# Fitting a helical minibinder to a VOC family protein

A protein surface that mixes hydrocarbon with charge poses two problems for a binder. Its nonpolar side chains need a closely fitting cover, while any polar group that loses its water needs a new partner. This site on a VOC family protein from Aerococcaceae has both: helices bearing leucine, valine and isoleucine beside charged residues, bordered by loops and a strand.

The target sequence is: MTVNPITQSKTNLVTSAVQINALDSANLAGYYQDVIGLTLISEDNGHYVLGTPNQKVLLEIFPTTTREEVRSTGLYHMAFLLPTKADLGTILLHFVRNQVPLTGASNHGYSNALYMDDPEGNGIEIYADKDQSEWDIHEDGLIGGIVEQMDIEDVVKNASQTFDGMPNGTTMEHLHLHVGNLDETRDFYLDVLGLGFKYPMGQAIFMASGDYHHHLGANLWKGSNLPAPVSLDQQGLRASVWEGNQTDYDYVVERLTAHNIPFENSGSQLVFNDNSGLQTIVNLTK

The starting binder, 63 residues long with four helices, is: MRKFTKKQLDDFYALIRAQLTAYELGLSDDEQRAYWKKEEGEAFDLITNMTDEDMDALIEALK

Backbone model:
Amino acid sequence: MTVNPITQSKTNLVTSAVQINALDSANLAGYYQDVIGLTLISEDNGHYVLGTPNQKVLLEIFPTTTREEVRSTGLYHMAFLLPTKADLGTILLHFVRNQVPLTGASNHGYSNALYMDDPEGNGIEIYADKDQSEWDIHEDGLIGGIVEQMDIEDVVKNASQTFDGMPNGTTMEHLHLHVGNLDETRDFYLDVLGLGFKYPMGQAIFMASGDYHHHLGANLWKGSNLPAPVSLDQQGLRASVWEGNQTDYDYVVERLTAHNIPFENSGSQLVFNDNSGLQTIVNLTK
Amino acid sequence: MRKFTKKQLDDFYALIRAQLTAYELGLSDDEQRAYWKKEEGEAFDLITNMTDEDMDALIEALK
Repeated sequence: MTVNPITQSKTNLVTSAVQINALDSANLAGYYQDVIGLTLISEDNGHYVLGTPNQKVLLEIFPTTTREEVRSTGLYHMAFLLPTKADLGTILLHFVRNQVPLTGASNHGYSNALYMDDPEGNGIEIYADKDQSEWDIHEDGLIGGIVEQMDIEDVVKNASQTFDGMPNGTTMEHLHLHVGNLDETRDFYLDVLGLGFKYPMGQAIFMASGDYHHHLGANLWKGSNLPAPVSLDQQGLRASVWEGNQTDYDYVVERLTAHNIPFENSGSQLVFNDNSGLQTIVNLTK
Repeated sequence: MRKFTKKQLDDFYALIRAQLTAYELGLSDDEQRAYWKKEEGEAFDLITNMTDEDMDALIEALK
């Protein structure tokens, strides 16, 4: 068997942050600080920048008055990758101690994940990866996933300390979108961002750069043919934020140009919309 | 460091299982919290009132 070319990424772009628009940005920022444990990096007129103690930005929250009145494309969930399995056990006990309701606790084969919703209905995944030797890596380049009950005792016994916030090394390693057309979304992210296709699962697809299980998921679970948000400040997803080196940055510029996609280019930041009308930001790291 | 009996540790695991699976019951957030307290009330009251030093001891004991 040979590797399927669509599984092979052409860039090393990774997600770095998510931006969201909130009807009550102060309340939402409080939730991400107190419940999720993010560090406040800065605040200016209802714009909150949140991340790790060593100043890695993971989440930005912008104030808005624009509600989602018609179901649109947008965020299904953002996903915080913890550095270790011990960190996952540690935060799990924090959720138990603080009576935080969850919407899921799953073994995905490649990871263990906890799920919850924030006060404005944005989905949150908090997870830790298993060693790559445990991943279901196919010869053709696909990386399989499952949905099973998490082994709670295994996760909890690895807790290492009383939770004192999201640790350094935490990343916004993936997000998952509600989209209107899976084929168009796949083509966009493979052709423009140079991602590789990693796995199909019913009405969902998963894509990543390199050998990761996914940096982006997309699904039709909110409906097919969804319209874009009415504006860039509609409640919910404001932008997905990606980063890459100069080779990755130049690749995306060439692809945006070749596809006649409008974009802004400052020389260190690209801003454009994906096929679903969702704002996408690509930052140059070097 | 505070110590815990085997029964207390078993009850903490039961509470954690109840919290991680209660979403399947179709309950509101407040109804879920009431359910956890009803099912494992002693463990619920204990962990929600722990100091950080108590939590450190619990974490060590759960290993």

All structures and binding outcomes here are predicted by a computer model, not measured. Substitutions are always in the binder, and residues numbered above 63 belong to the target. Each mutant is made from the best design so far and compared with it.

## Contacts with charged side chains and the P101 loop

The first mutant changes R to L at position 17, in helix 1, where arginine lies against target I152 and forms a salt bridge with E153. Predicted affinity is essentially unchanged, and R17 stays. Leucine keeps the I152 contact without the bridge, which suggests that this charge pair contributes little.

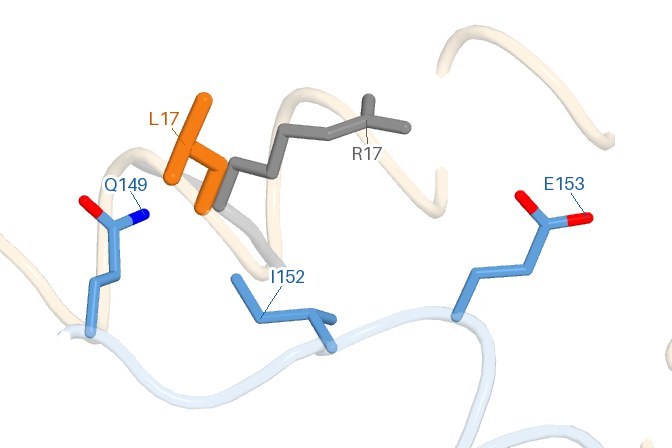
R to L at position 17 beside target Q149, I152 and E153, with the old side chain gray, the new one orange and target residues blue. Dashes in these pictures mark polar contacts in a single prediction; the description keeps to bonds found in a majority of the models.

In a binder loop, M50 hydrogen-bonds through its backbone to target R97. With M to L at position 50, the design ranks about the same, and the substitution is set aside. The bond persists, as expected of a main-chain interaction, and new contacts from binder F12 and M55 to target L93 bring no evident gain.

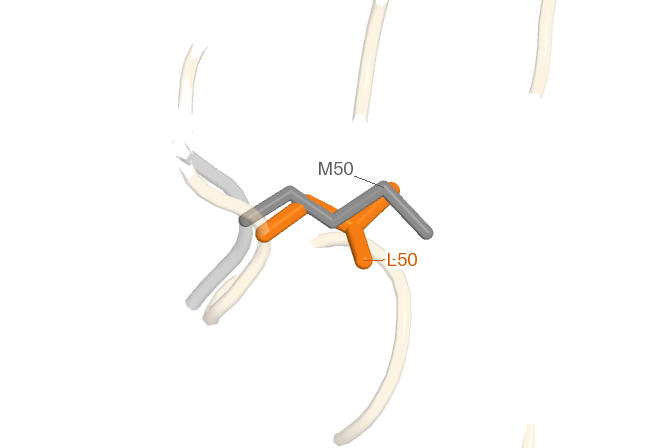
M to L at position 50, with no target residue near enough to draw.

Next comes D to N at position 29, where helix 2 rests against target P101. Predicted binding holds level, so D29 remains. Asparagine also touches P101, suggesting that the negative charge matters little here.

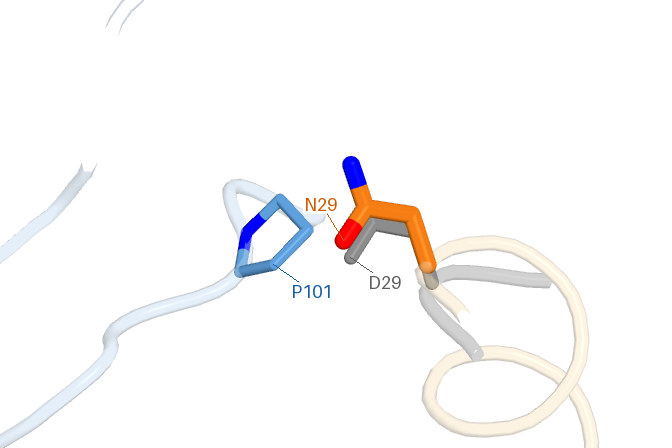
D to N at position 29 beside target P101.

## The target helices and their borders

One mutant combines Y to H at position 13 with W to F at position 36. The tyrosine covers target E153 and V156, and the tryptophan meets Q99 and P101. Predicted affinity decreases sharply, and neither substitution is kept. The model cannot place this binder with confidence, so there are no new contacts to interpret. The smaller rings may cover too little surface, but their effects cannot be separated.

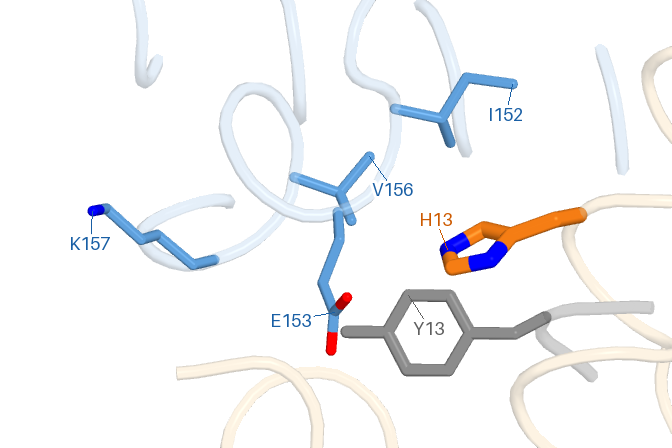
Y to H at position 13 with target I152, E153, V156 and K157.

In helix 4, M to I at position 55 replaces a side chain lying against target R97 and T162. The mutant ranks lower and is dropped. Isoleucine keeps both partners, but helix 1 contacts shift: F12 gains target L93 and V156, while R17, L20 and Y23 lose I152, L92 and G104, respectively. Branching near the backbone may seat the binder less well than flexible methionine does.

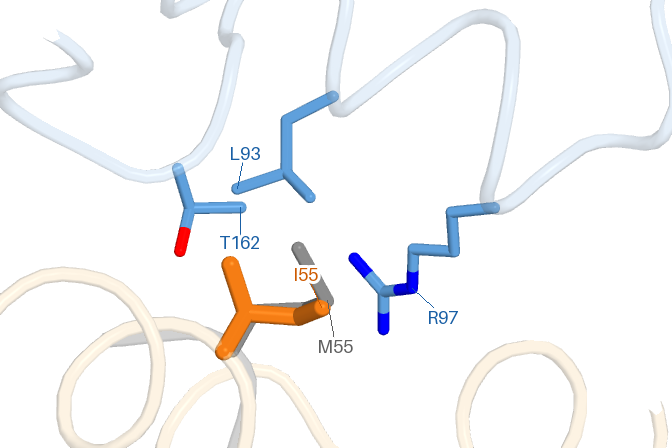
M to I at position 55 with target L93, R97 and T162.

Binder Q19, in helix 1, touches target V96. Changing Q to M at position 19 is predicted to strengthen binding, and this becomes the best design so far. Methionine still meets V96, and binder F12 gains L93 and V96, although I16, R17 and L20 give up some packing. A thioether probably suits the valine better than an amide, which is costly to remove from water.

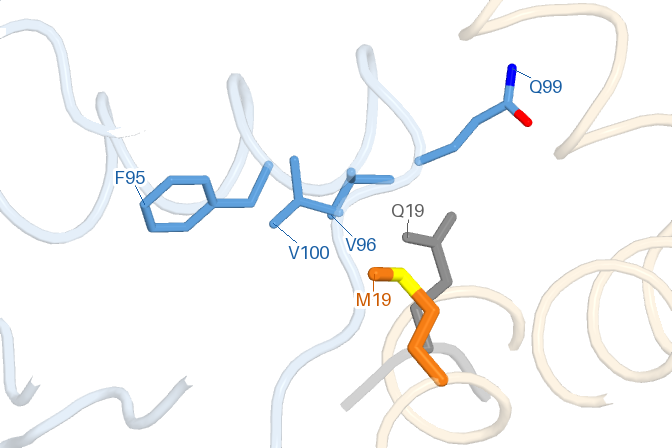
Q to M at position 19 with target F95, V96, Q99 and V100.

## The binder's C terminus and the target strand

The terminal lysine only grazes target K157 and A159. With K to W at position 63, the design ranks far lower, so lysine stays. Tryptophan merely brushes K157, and binder M55 gains L93. These contacts do not explain so large a drop.

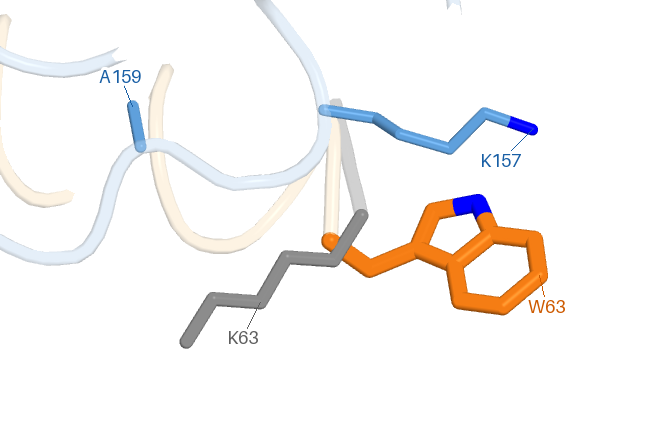
K to W at position 63 near target K157 and A159.

Another mutant pairs Y to D at position 23, where the ring lies on target T103, with K to P at position 63, near K157 and A159. Predicted affinity decreases steeply, and both are discarded. Aspartate touches L102 and T103, proline hardly reaches K157, and target L93 loses binder L62 while gaining M55. A carboxylate against the strand may be costly, but losing K63, as in the preceding mutant, could also be responsible.

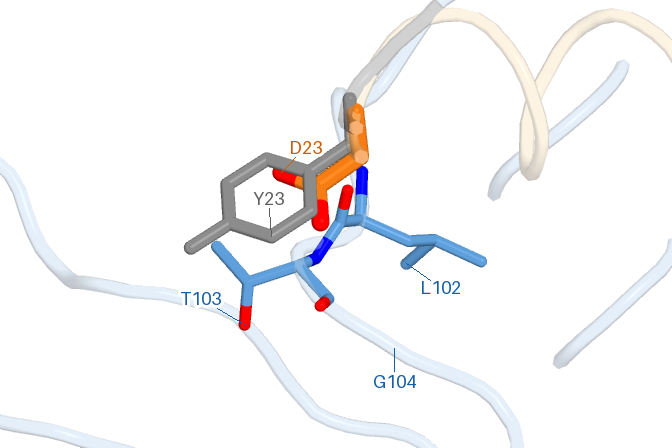
Y to D at position 23 with target L102, T103 and G104.

Y to H at position 23 replaces the same ring on T103, this time alone. The ranking hardly moves, and Y23 is retained. Histidine preserves the packing and adds a hydrogen bond to the T103 backbone. Either ring seems adequate, perhaps because the new bond only replaces one to water.

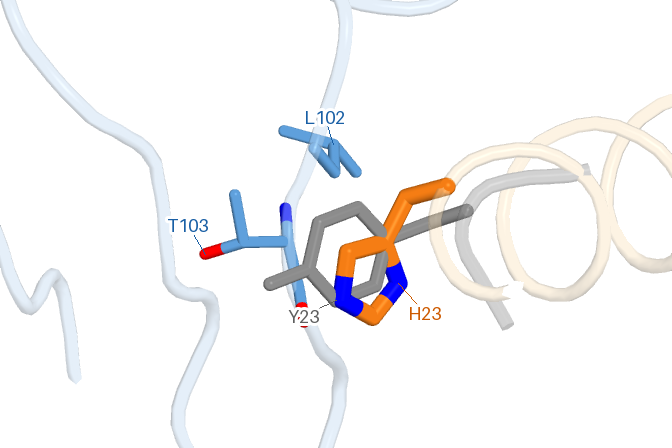
Y to H at position 23 with target L102 and T103.

## Around target L93 and Q99

M to L at position 50 returns, together with L to F at position 62. The M50 backbone bonds to target R97, while L62, in helix 4, touches L93 and V156. Predicted affinity increases, and both substitutions carry forward. Each position keeps its partners. Binder M55 gains L93 and D56 gains a bond to the T162 backbone, while F12 and L20 lose some packing. Since L50 alone is neutral in the starting design, fuller coverage by phenylalanine is a plausible cause, though F62 is not tested separately.

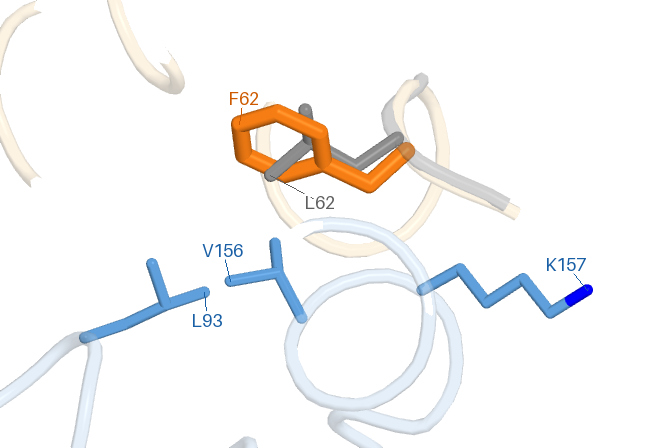
L to F at position 62 with target L93, V156 and K157.

In helix 2, R33 hydrogen-bonds to the backbone of target Q99 and lies along Q99 and P101. Changing R to D at position 33 is predicted to weaken binding greatly, so arginine stays. Aspartate makes no lasting contact, and binder D29 loses P101. The likely reason is that aspartate is too short and cannot donate a hydrogen bond to a backbone carbonyl.

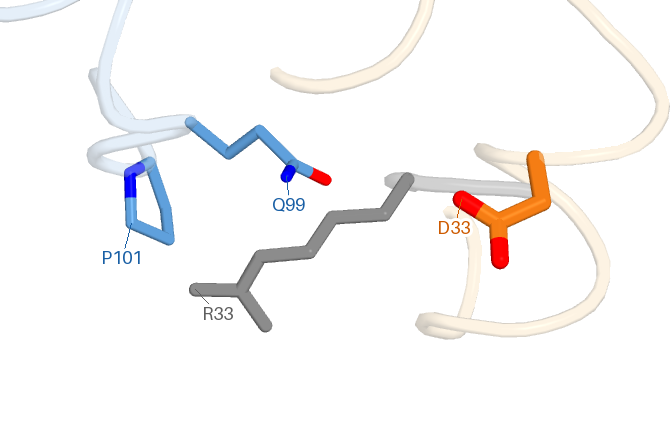
R to D at position 33 with target Q99 and P101.

The next mutant has Y to N at position 13 and M to F at position 55. Tyrosine contacts target E153 and V156, and methionine contacts L93, R97 and T162. This pair ranks much lower and is not kept. Asparagine reaches only E153. Phenylalanine retains methionine's partners, but neighboring D56 loses its bond to the T162 backbone. Reduced cover on V156, crowding near T162, or both could account for the result.

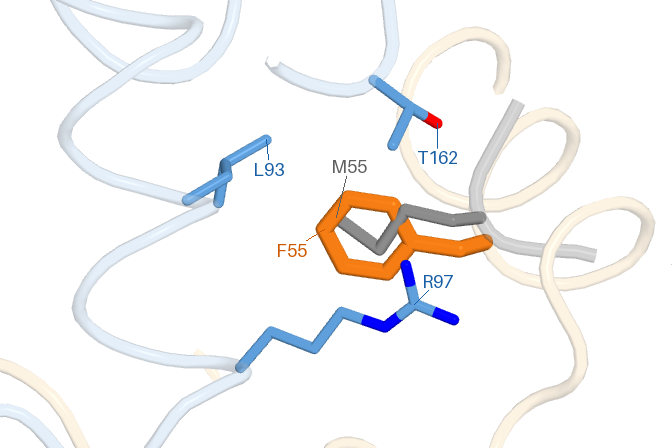
M to F at position 55 with target L93, R97 and T162.

## Helix 1 across target V96 and V156

I to L at position 16 arrives with R to M at position 33. The isoleucine sits against target V96 and I152, and the arginine engages Q99 and P101. A large decrease in predicted affinity follows, and both are rejected. Leucine trades V96 for V156, binder L15 also loses V96, and L20 shifts from the strand region toward Q149 and I152. Methionine scarcely reaches Q99. Losing arginine's hydrogen bond would fit the aspartate result, but the rearranged helix 1 contacts may contribute too.

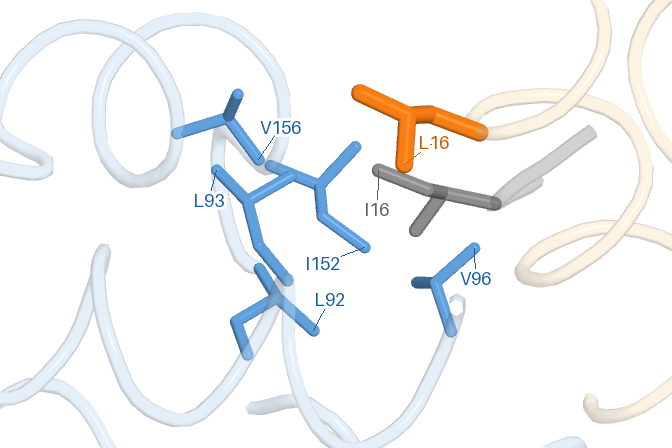
I to L at position 16 with target L92, L93, V96, I152 and V156.

Binder L15 also leans on target V96. With L to A at position 15, the mutant ranks far lower, and leucine remains. Alanine has no stable target contact, and binder F44 switches from Q99 to V96, among other shifts. A methyl group is probably too small to cover this side of the valine.

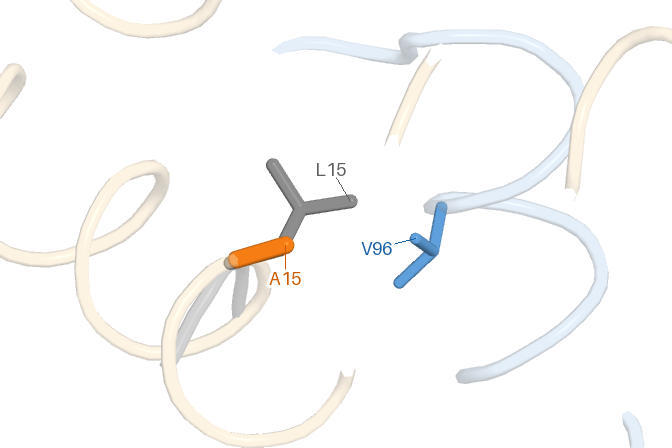
L to A at position 15 beside target V96.

F to I at position 12 alters a residue with no persistent target contact in the best design so far. Predicted affinity increases, and the substitution is adopted. Isoleucine makes no persistent contact either, but binder I16 gains target L92 and M19 gains L102. The benefit may be indirect, with the smaller side chain letting helix 1 settle differently.

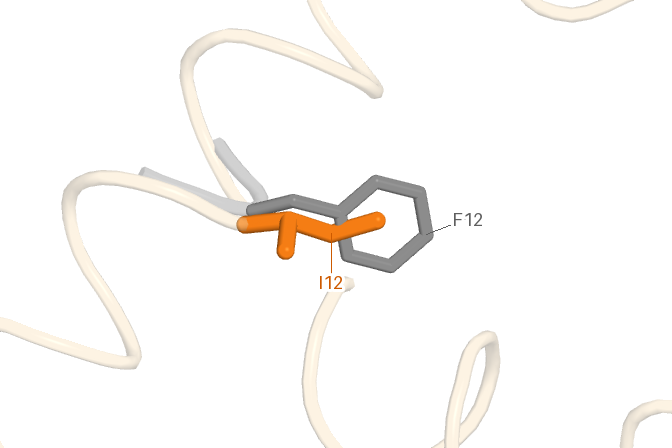
F to I at position 12, with no target residue near enough to draw.

Y to M at position 13 is combined with F to I at position 62. Both rings touch target V156, with Y13 also on E153 and F62 on L93. The pair is predicted to weaken binding substantially and is discarded. Methionine keeps tyrosine's partners and adds I152, while isoleucine exchanges L93 for K157. Helix 1 contacts also shift, including the loss of L15 against V96. Broad aromatic faces may fit this patch better, though neither substitution is isolated.

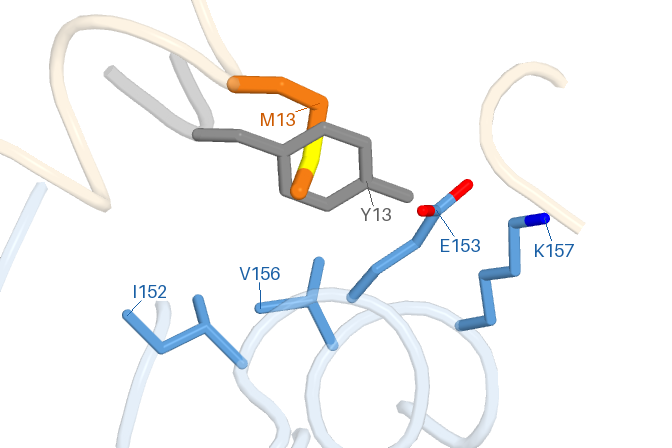
Y to M at position 13 with target I152, E153, V156 and K157.

## The whole interface

The best design overall carries F to I at position 12, Q to M at 19, M to L at 50 and L to F at 62. It ranks far higher than the start, and its interface is modelled with confidence.

Its sequence is: MRKFTKKQLDDIYALIRAMLTAYELGLSDDEQRAYWKKEEGEAFDLITNLTDEDMDALIEAFK

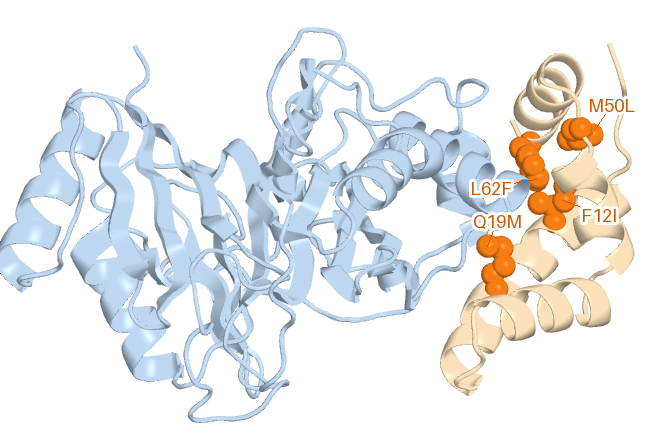
The final complex, with the target pale blue, the binder pale orange and side chains that differ from the start as orange spheres.

The predictions favor a closely fitted nonpolar cover over target L92, L93, V96, I152 and V156, supplied by binder L15, I16, M19, M55 and F62, with I12 apparently helping indirectly. They also favor keeping Y13, although every replacement there comes with a second substitution.

At the border, they favor a long hydrogen-bond donor, arginine, at position 33 to reach the Q99 backbone. Binder D52 pairs with target R97 and D56 bonds to T162, but neither is varied. Positions 17, 23 and 29 tolerate leucine, histidine and asparagine, respectively.

The predictions disfavor alanine at 15, aspartate at 33, isoleucine at 55 and tryptophan at 63. Nonpolar side chains appear to help only where their length and shape fit the target.